Antibody Fv design against a DnaJ domain-containing protein

The target is a DnaJ domain-containing protein from Bacilli, and the sequence used may be just one domain of it.

Target sequence: MNNTEFYDRLGVSKNASPDEIKKAYRKLSKKYHPDINKDPGAEDKYKEVQEAYETLSDPQKRSAYYQYGPA

The site is a helical stretch from Pro59 to Tyr68, the tail that follows it (Gly69 to Ala71) and the nearby N-terminus. The binder is an antibody Fv of 238 residues.

Starting design: VH: EVQLVESGPALVKPTQTLTLTCSFSGFSLSTSNLGISWIRQPPGKALEWLALINLDEEYPYITYSSSLKTRLTISKDTSKSQVVLTMTNMDPVDTATYYCAREFRDEDTRRPGFDLWGRGTLVTVSS VL: QPVLTQPPSASGTPGQRVTISCSGSSSNKNVIGISWYQQVPGTAPKLLIYGDSKRHSGVPDRFSGSKSATSASLAISGLQSEDEADYYCAAVYGGSSVTFVFGGGTKLTVL

Modelled complex:
């Protein structure tokens, strides 16, 4: 029904623009970067943020995510 | 009232390009969980999925069978309620009944099915 | 491309329960869902089951679908002579792009 998981990972609405998605990705990527953040779970968050961005920043992958949900 | 109709040539020579048209009617073209696929079946053999294009204007999506993707192009013209498949470099092994089918996606789970099928059109590839 | 394997044939007598299996490669972990189709010879396929176990509108409840970690099954209870047909499973796979794969089909004979 609502495939919002990847948008939630980036802290954006499902109607977010490409620029909003990119801005959120850059902020969260810096926050969880393994060279900077040594907290337990930071690496997993970094990977989750990257997966969300890779999907939502490519129009074809974003459309597949909308149509079918997370694989 | 709700239907899909395939049209195209019955005979094609080897190396030629096949063009098939799926004309659909009786369902909404608004943004929905609908798409159109092409699926073929050689005589006496299994169904083989070829390609899908969704009907959603906001979130367009096209996908192809991995083994045939270099030979296939699918497109739509929503103003004509048509989906077109082209398949290049036809060979006698491509002789099959070609179906267009409507793909729907469940609103809750997003899991798809082909819930409406055309009657199919036989394409024979012969030297 | 992934392969879906079905037994090439199955049989039963009227009133019996018959199952048809559908199994894929164990390396294909991105299965989004399984659907099942009935094809009477000379006709287009007809959707029976989608989303692993959900019956399409108008399909009798004697048709049921199930899925385990390694395979999927179509069950037909109360077998009737008109159930004699070819049956296909299909899987939808995620990954780099969404793809659909049909099984090889099972010819069901009602004895």
């Amino acid at each position: 029904m609502n495939n919002t998981e990847f948008y939630d990972r980036l802290g954006v609405s499902k109607n977010a623009s490409p620029d909003e998605i990119k801005k959120a990705y850059r902020k969260l990527s810096k926050k969880y970067h393994p060279d900077i953040n040594k907290d337990p779970g930071a690496e997993d968050k970094y990977k989750e943020v990257q997966e969300a961005y890779e999907t939502l920043s490519d129009p074809q992958k974003r459309s597949a995510y909308y149509q079918y949900g997370p694989a | 009232e709700v239907q899909l109709v395939e049209s195209g040539p019955a005979l094609v020579k080897p190396t030629q390009t096949l063009t098939l048209t799926c004309s659909f009617s009786g369902f909404s073209l608004s943004t929905s969980n609908l798409g159109i696929s092409w699926i073929r079946q050689p005589p006496g053999k299994a169904l083989e999925w070829l390609a899908l294009i969704n009907l959603d204007e906001e979130y367009p999506y096209i996908t192809y069978s991995s083994s045939l993707k270099t030979r296939l192009t699918i497109s739509k013209d929503t103003s004509k309620s048509q989906v077109v498949l082209t398949m290049t470099n036809m060979d006698p092994v491509d002789t099959a009944t070609y179906y267009c089918a409507r793909e729907f996606r469940d609103e809750d789970t997003r899991r798809p099915g082909f819930d409406l099928w055309g009657r199919g059109t036989l394409v024979t590839v012969s030297s | 491309q992934p392969v879906l394997t079905q037994p090439p044939s199955a049989s039963g007598t009227p009133g019996q329960r018959v199952t048809i299996s559908c199994s894929g490669s164990s390396s294909n972990k991105n299965v989004i869902g399984i659907s099942w189709y009935q094809q009477v010879p000379g006709t287009a396929p007809k959707l029976l089951i989608y989303g692993d176990s959900k019956r399409h509108s108008g399909v009798p409840d004697r048709f049921s679908g199930s899925k385990s970690a390694t395979s999927a099954s179509l069950a037909i209870s109360g077998l009737q002579s008109e159930d004699e047909a070819d049956y296909y499973c299909a899987a939808v796979y995620g990954g780099s792009s969404v793809t659909f794969v049909f099984g090889g089909g099972t010819k069901l004979t009602v004895l």

Numbering is sequential along each chain. Binder residues are marked VH or VL, and unmarked residues belong to the target. All structures and binding outcomes here come from computation, and none has been measured.

At the start, CDR-H2 lies along the helix, CDR-H3 reaches Gln67, Tyr68 and Met1, and VL Val98 rests against Tyr68. Each variant is made from, and compared with, the best design so far, called the working design.

1. Mutating VH arginine 110 to glycine is predicted to weaken binding. The arginine in CDR-H3 lies against Met1 and Tyr68, and without it the complex has no reliable pose. In this setting its long side chain may help hold the loop on the target. The starting design remains the working design.

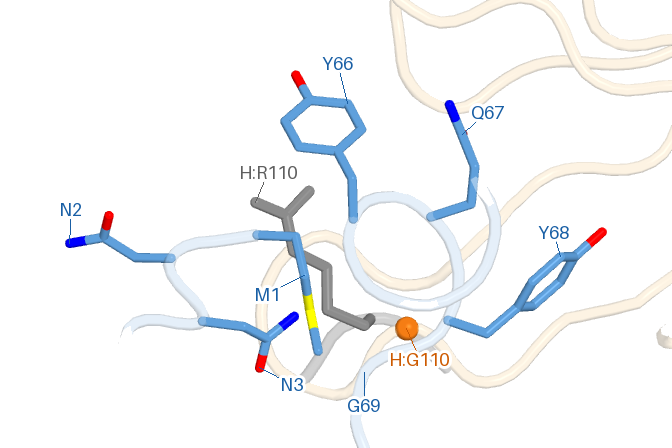
VH arginine 110 to glycine near Met1, Gln67 and Tyr68, with the old side chain gray, the new one orange and target residues blue. In every panel, a dashed line is a polar contact in that particular model; the text goes by what most predictions agree on, which may be fewer bonds.

2. This variant combines VH tyrosine 61 to phenylalanine, VH proline 112 to isoleucine, VL histidine 56 to proline and VL glycine 94 to arginine, and it scores above the working design. The glycine only grazes Ala71, whereas VL Arg94 packs against Ala64 and Ala71 and hydrogen-bonds to the Gly69 backbone. VH Phe61 keeps Ser63, Ala64 and Tyr68 but loses Gln60. VH Ile112 meets Tyr68 as the proline does, and neither residue at VL 56 makes steady contact. VH Arg105 and VH Arg110 both leave Tyr68. The new reach to the tail is a plausible source of the gain, though no mutation is isolated. All four carry forward.

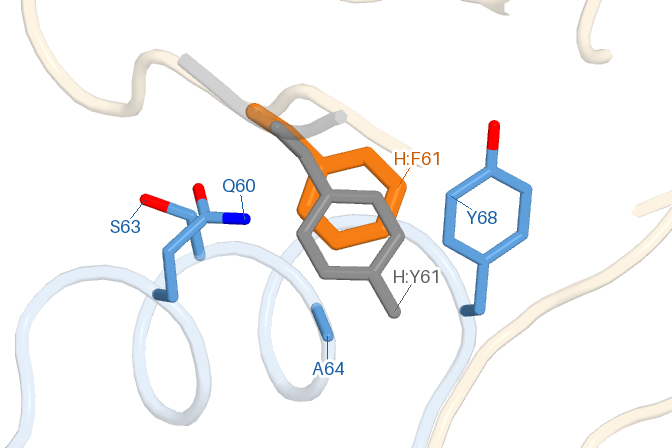
VH tyrosine 61 to phenylalanine beside Gln60, Ser63, Ala64 and Tyr68.

3. Together, VH phenylalanine 61 to tyrosine and VH arginine 110 to glycine are predicted to strengthen binding. The restored tyrosine regains Gln60. VH Arg110 now packs only on Asn2, so it may have less to lose than in variant 1, and the glycine just brushes Met1. VH Glu107 gains a main-chain hydrogen bond with Met1, while VH Asn54 and the VH Tyr59 backbone gain bonds to Gln67 and VH Arg105 loses one. The credit cannot be divided, and both mutations enter the working design.

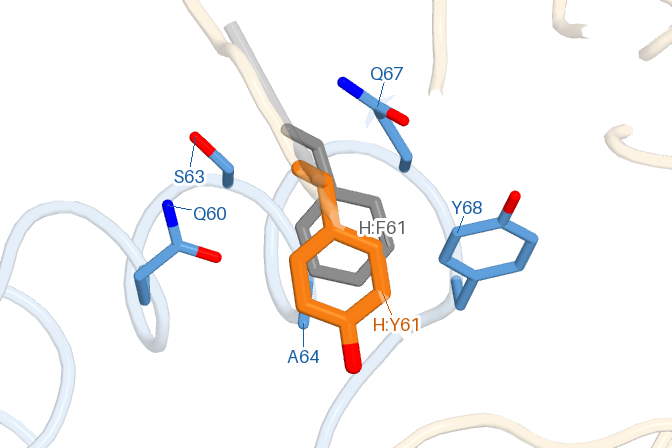
VH phenylalanine 61 to tyrosine with Gln60, Ser63, Ala64 and Tyr68.

4. A variant with VH asparagine 54 to aspartate, VH tyrosine 59 to isoleucine, VH threonine 109 to aspartate and VL valine 98 to tyrosine scores far below the working design. No dependable pose emerges. The mutations remove an amide bonded to Gln67 and a ring lying on Arg62, Ser63 and Tyr66, and they add charge near Met1 and bulk beside Tyr68. Any of these could be responsible, and none is kept.

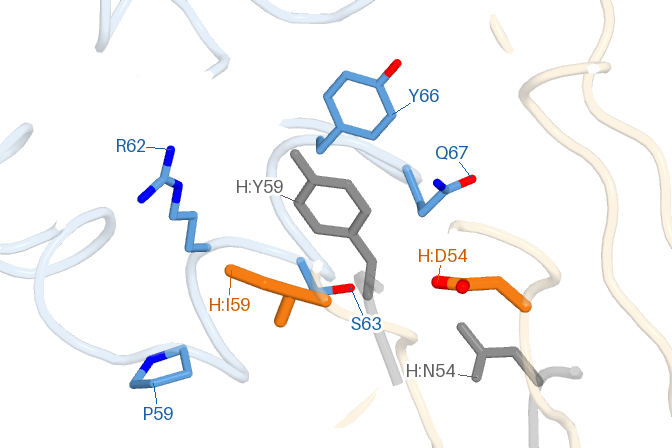
VH tyrosine 59 to isoleucine and VH asparagine 54 to aspartate near Arg62, Ser63, Tyr66 and Gln67.

5. Changing VL arginine 94 to phenylalanine is predicted to destabilize the complex severely. The arginine in CDR-L3 runs past Ala64, Pro70 and Ala71 and bonds to the Gly69 backbone, while the variant cannot be placed with confidence. A rigid ring with no hydrogen-bond donor probably suits this exposed backbone poorly, so the arginine stays.

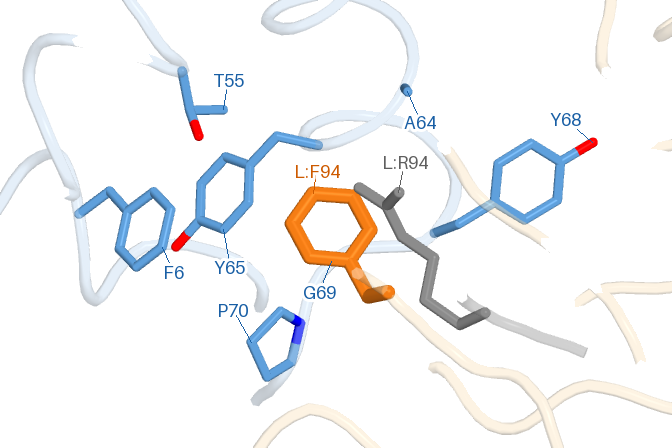
VL arginine 94 to phenylalanine near Ala64, Tyr68, Gly69 and Pro70.

6. VL arginine 94 to isoleucine also scores far below the working design. The pose is again uncertain. Isoleucine is shorter, branched and unable to make the side-chain bond to Gly69, which suggests that hydrophobic contact alone cannot replace arginine's reach and polar tip.

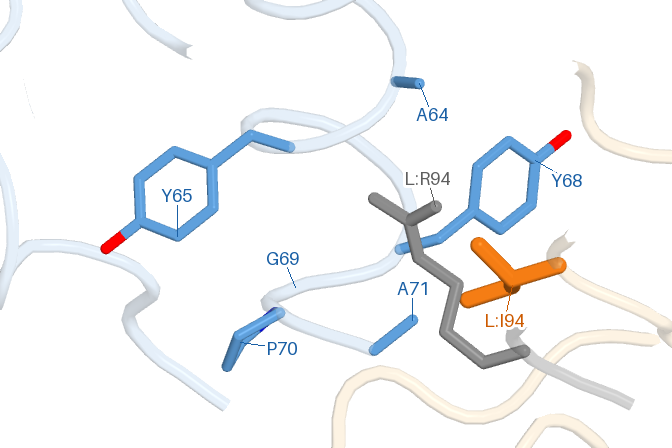
VL arginine 94 to isoleucine near Ala64, Gly69, Pro70 and Ala71.

7. Mutating VH tyrosine 61 to glycine is predicted to weaken binding greatly. The tyrosine spans Gln60, Ser63, Ala64 and Tyr68, and no convincing pose survives its removal. Since phenylalanine holds most of those contacts in variant 2, the ring is probably the main requirement, covering the helix where the small Ala64 leaves room.

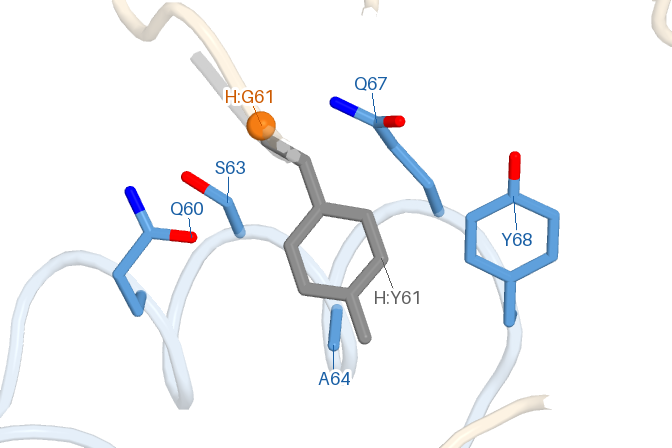
VH tyrosine 61 to glycine, laid onto the earlier design's pose, with Gln60, Ser63, Ala64 and Tyr68.

8. With VH tyrosine 59 to valine, the variant scores below the working design. The tyrosine packs on Arg62, Ser63 and Tyr66, and its backbone bonds to Ser63 and Gln67. Valine reaches only the target's Pro59, and VH Pro60 loses its backbone bond to Ser63. A short branched side chain seems unable to seat CDR-H2 in the same way.

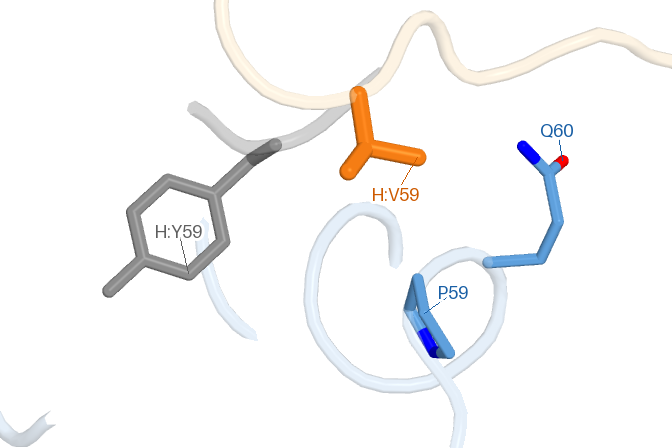
VH tyrosine 59 to valine near the target's Pro59 and Gln60, with the old binder laid onto the new pose.

9. VH arginine 105 to threonine is predicted to destabilize the complex. The arginine bonds to Asn2 and packs on Gln67, linking the N-terminus to the helix. Threonine makes a hydrogen bond to Gln67 but appears too short to span both. VH Tyr59 also loses its two backbone bonds, and the working design is unchanged.

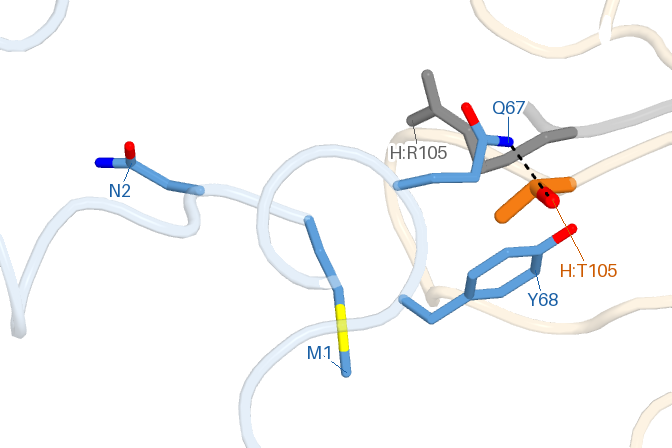
VH arginine 105 to threonine with Met1, Asn2, Gln67 and Tyr68.

10. Pairing VH glycine 110 to arginine with VL arginine 94 to tyrosine is predicted to weaken binding markedly. VH Arg110 bonds to Asn3. VL Tyr94 bonds to the backbone of Ala64 and Gly69 and packs more widely than the arginine, adding Tyr68 and Gly69. Meanwhile VH Asn54 loses its bond to Gln67, and VH Tyr59 loses those to Ser63 and Gln67. Local gains may come at the expense of the fit elsewhere, but neither mutation can be singled out. Both are dropped.

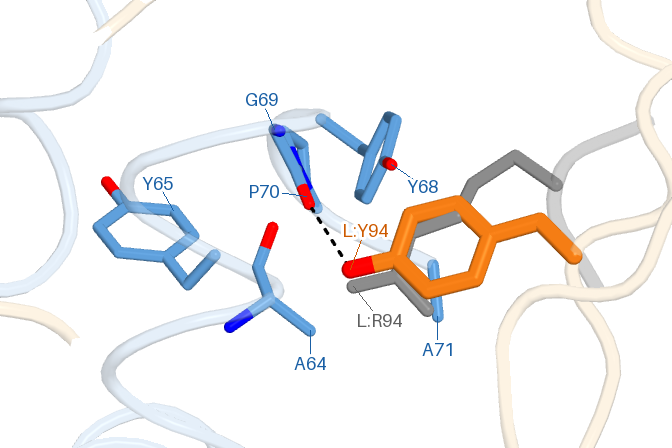
VL arginine 94 to tyrosine among Ala64, Tyr68, Gly69, Pro70 and Ala71.

11. The combination of VH glutamate 107 to leucine and VL valine 98 to tryptophan scores far below the working design. The glutamate pairs with Met1 through its main chain, the valine sits against Tyr68, and the variant has no trustworthy pose. Leucine could in principle keep a main-chain bond, so crowding by tryptophan is a reasonable suspect. That would fit variant 4, although neither variant tests VL 98 alone.

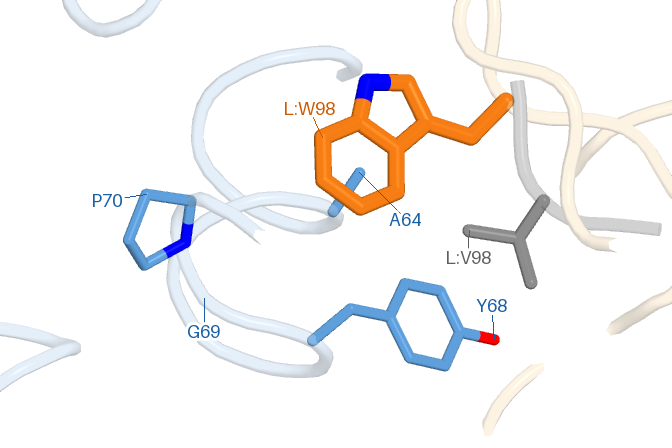
VL valine 98 to tryptophan near Ala64, Tyr68, Gly69 and Pro70.

12. VH glutamate 103 to glutamine leaves predicted binding about the same. Glutamine keeps the hydrogen bond to Tyr68, though not the packing. A polar partner for Tyr68 therefore seems sufficient, with no need for a negative charge. The working design retains glutamate.

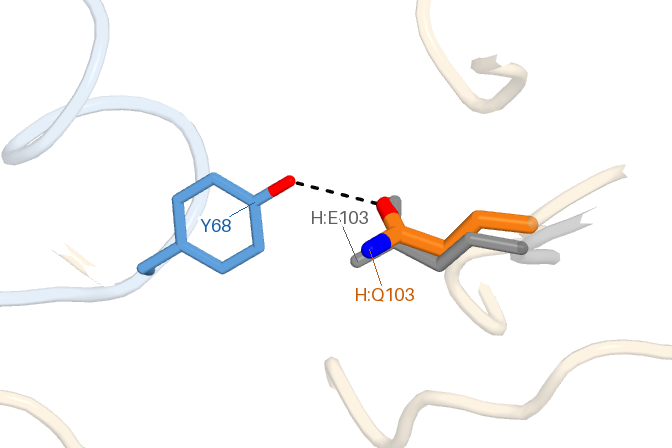
VH glutamate 103 to glutamine beside Tyr68.

13. Mutating VH asparagine 54 to phenylalanine is predicted to strengthen binding. A hydrogen bond to Gln67 gives way to packing across Ser63, Gln67 and Tyr68. VH Tyr59 loses its backbone bonds and its packing on Ser63, so these are evidently dispensable here. Covering this face of the helix with a ring is probably worth more than the polar contacts surrendered. This variant becomes the working design.

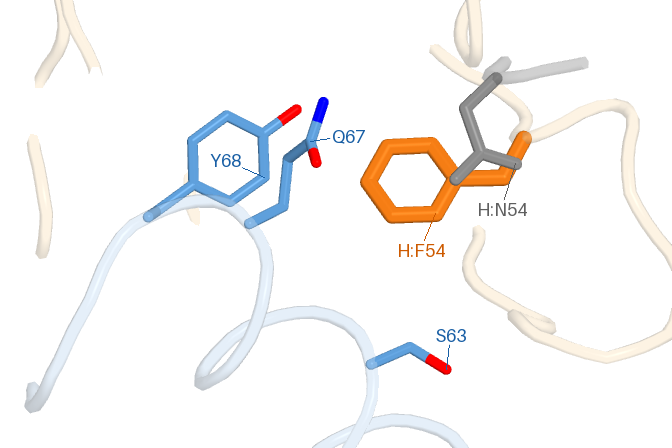
VH asparagine 54 to phenylalanine against Ser63, Gln67 and Tyr68.

14. Combining VH tyrosine 59 to phenylalanine with VH proline 60 to serine is predicted to destabilize the complex substantially. The phenylalanine still packs on Tyr66. The serine keeps the backbone bond to Ser63 and adds one to Gln60, but loses the proline's contact with the target's Pro59. These modest changes do not explain so large a drop, though losing proline's rigidity might contribute. Neither mutation is kept.

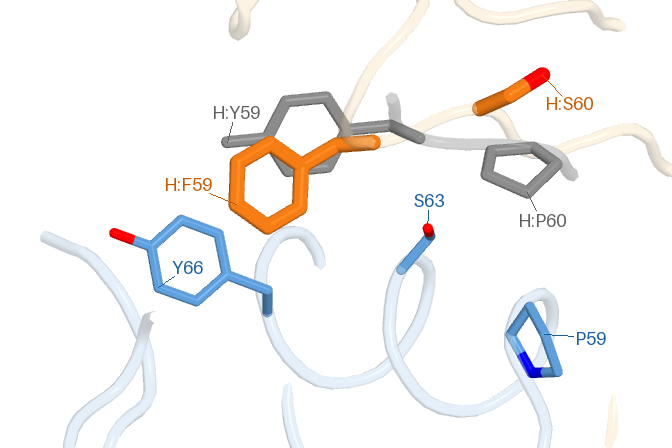
VH proline 60 to serine and VH tyrosine 59 to phenylalanine near the target's Pro59, Ser63 and Tyr66.

15. VH asparagine 33 to glutamine scores about level with the working design. Neither amide makes steady contact from this CDR-H1 position, so the extra length presumably matters little. Asparagine stays.

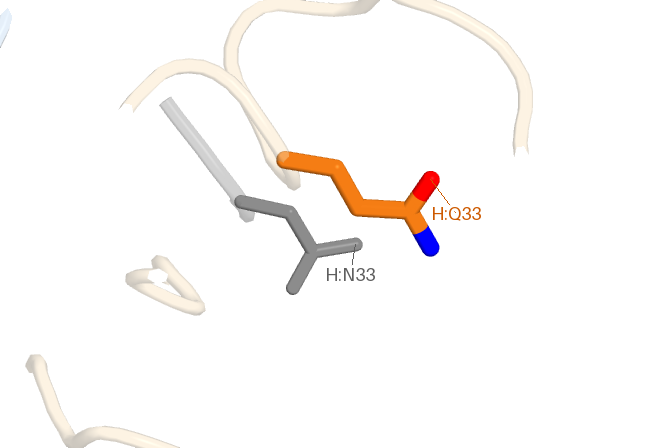
VH asparagine 33 to glutamine, with no target residue close enough to be drawn.

16. Changing VH leucine 52 to isoleucine is predicted to weaken binding sharply. Both residues only skim Tyr68, and the variant even gains packing from VH Tyr59 and VH Tyr61 on Ser63 and from VL Val92 on Tyr68. The contacts do not account for the result. Branching closer to the backbone may disturb the base of CDR-H2, and leucine is retained.

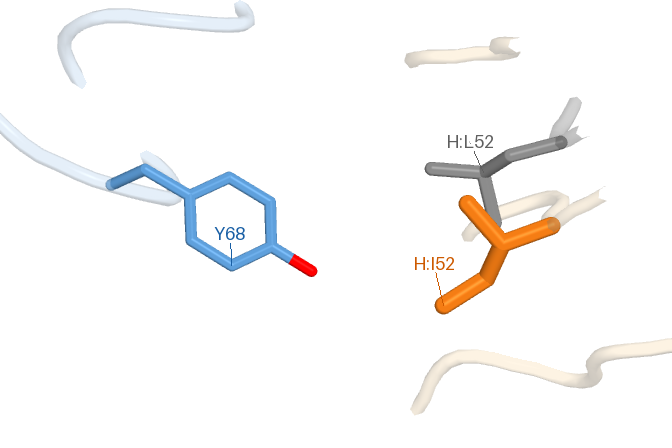
VH leucine 52 to isoleucine near Tyr68.

17. A variant carrying VH leucine 34 to valine, VH phenylalanine 54 to asparagine, VL proline 56 to histidine and VL arginine 94 to serine scores far below the working design. Its pose is unresolved. VH Leu34 only grazes Gln67 and VL Pro56 has no steady contact, so the likelier causes are losing the VH Phe54 ring from the helix and VL Arg94 from the tail. The four effects are not separated, and none carries forward.

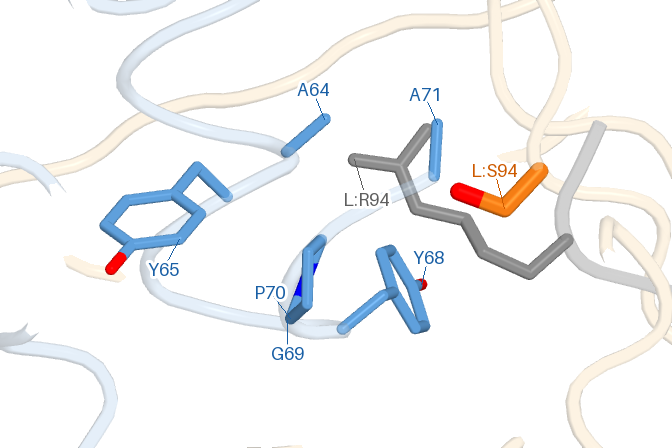
VL arginine 94 to serine near Ala64, Gly69, Pro70 and Ala71.

The best design overall is variant 13, which scores far above the start, with a moderately confident predicted interface. It differs from the start by VH Phe54, VH Gly110, VH Ile112, VL Pro56 and VL Arg94.

Final design: VH: EVQLVESGPALVKPTQTLTLTCSFSGFSLSTSNLGISWIRQPPGKALEWLALIFLDEEYPYITYSSSLKTRLTISKDTSKSQVVLTMTNMDPVDTATYYCAREFRDEDTGRIGFDLWGRGTLVTVSS VL: QPVLTQPPSASGTPGQRVTISCSGSSSNKNVIGISWYQQVPGTAPKLLIYGDSKRPSGVPDRFSGSKSATSASLAISGLQSEDEADYYCAAVYRGSSVTFVFGGGTKLTVL

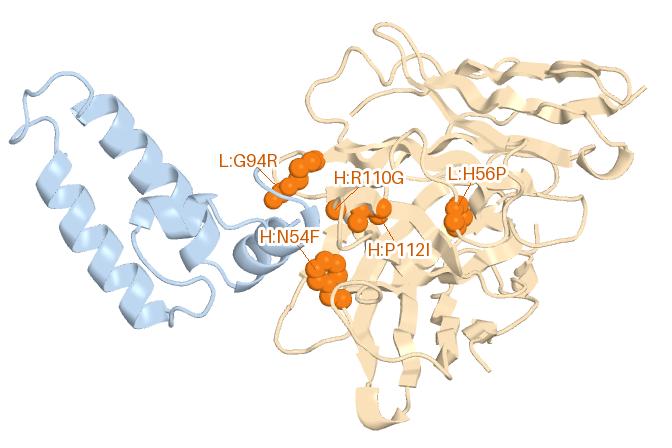
The whole final complex, with the target pale blue, the binder pale orange and the side chains that differ from the start as orange spheres.

The predictions favor a binder that covers the helix with aromatic rings: phenylalanine at VH 54 over Ser63, Gln67 and Tyr68, tyrosine at VH 61 over Gln60, Ala64 and Tyr68, and tyrosine at VH 59 against Tyr66. Tyr68 is the hub of the site. VH Ile112, VL Ile32 and VL Val98 surround it with aliphatic side chains, and either glutamate or glutamine at VH 103 supplies a hydrogen bond. At the edges, long polar side chains are favored, with VL Arg94 bonding to the Gly69 backbone and VH Arg105 bridging Gln67 and the N-terminus.

The predictions argue against small side chains at VH 59 and VH 61, threonine at VH 105, purely hydrophobic replacements at VL 94 and isoleucine at VH 52. Large rings at VL 98 and serine at VH 60 also look unfavorable, though they are tested only alongside other mutations. Glycine at VH 110 depends on context: it scores below the starting design on its own, yet is part of a gain once the surrounding interface has changed.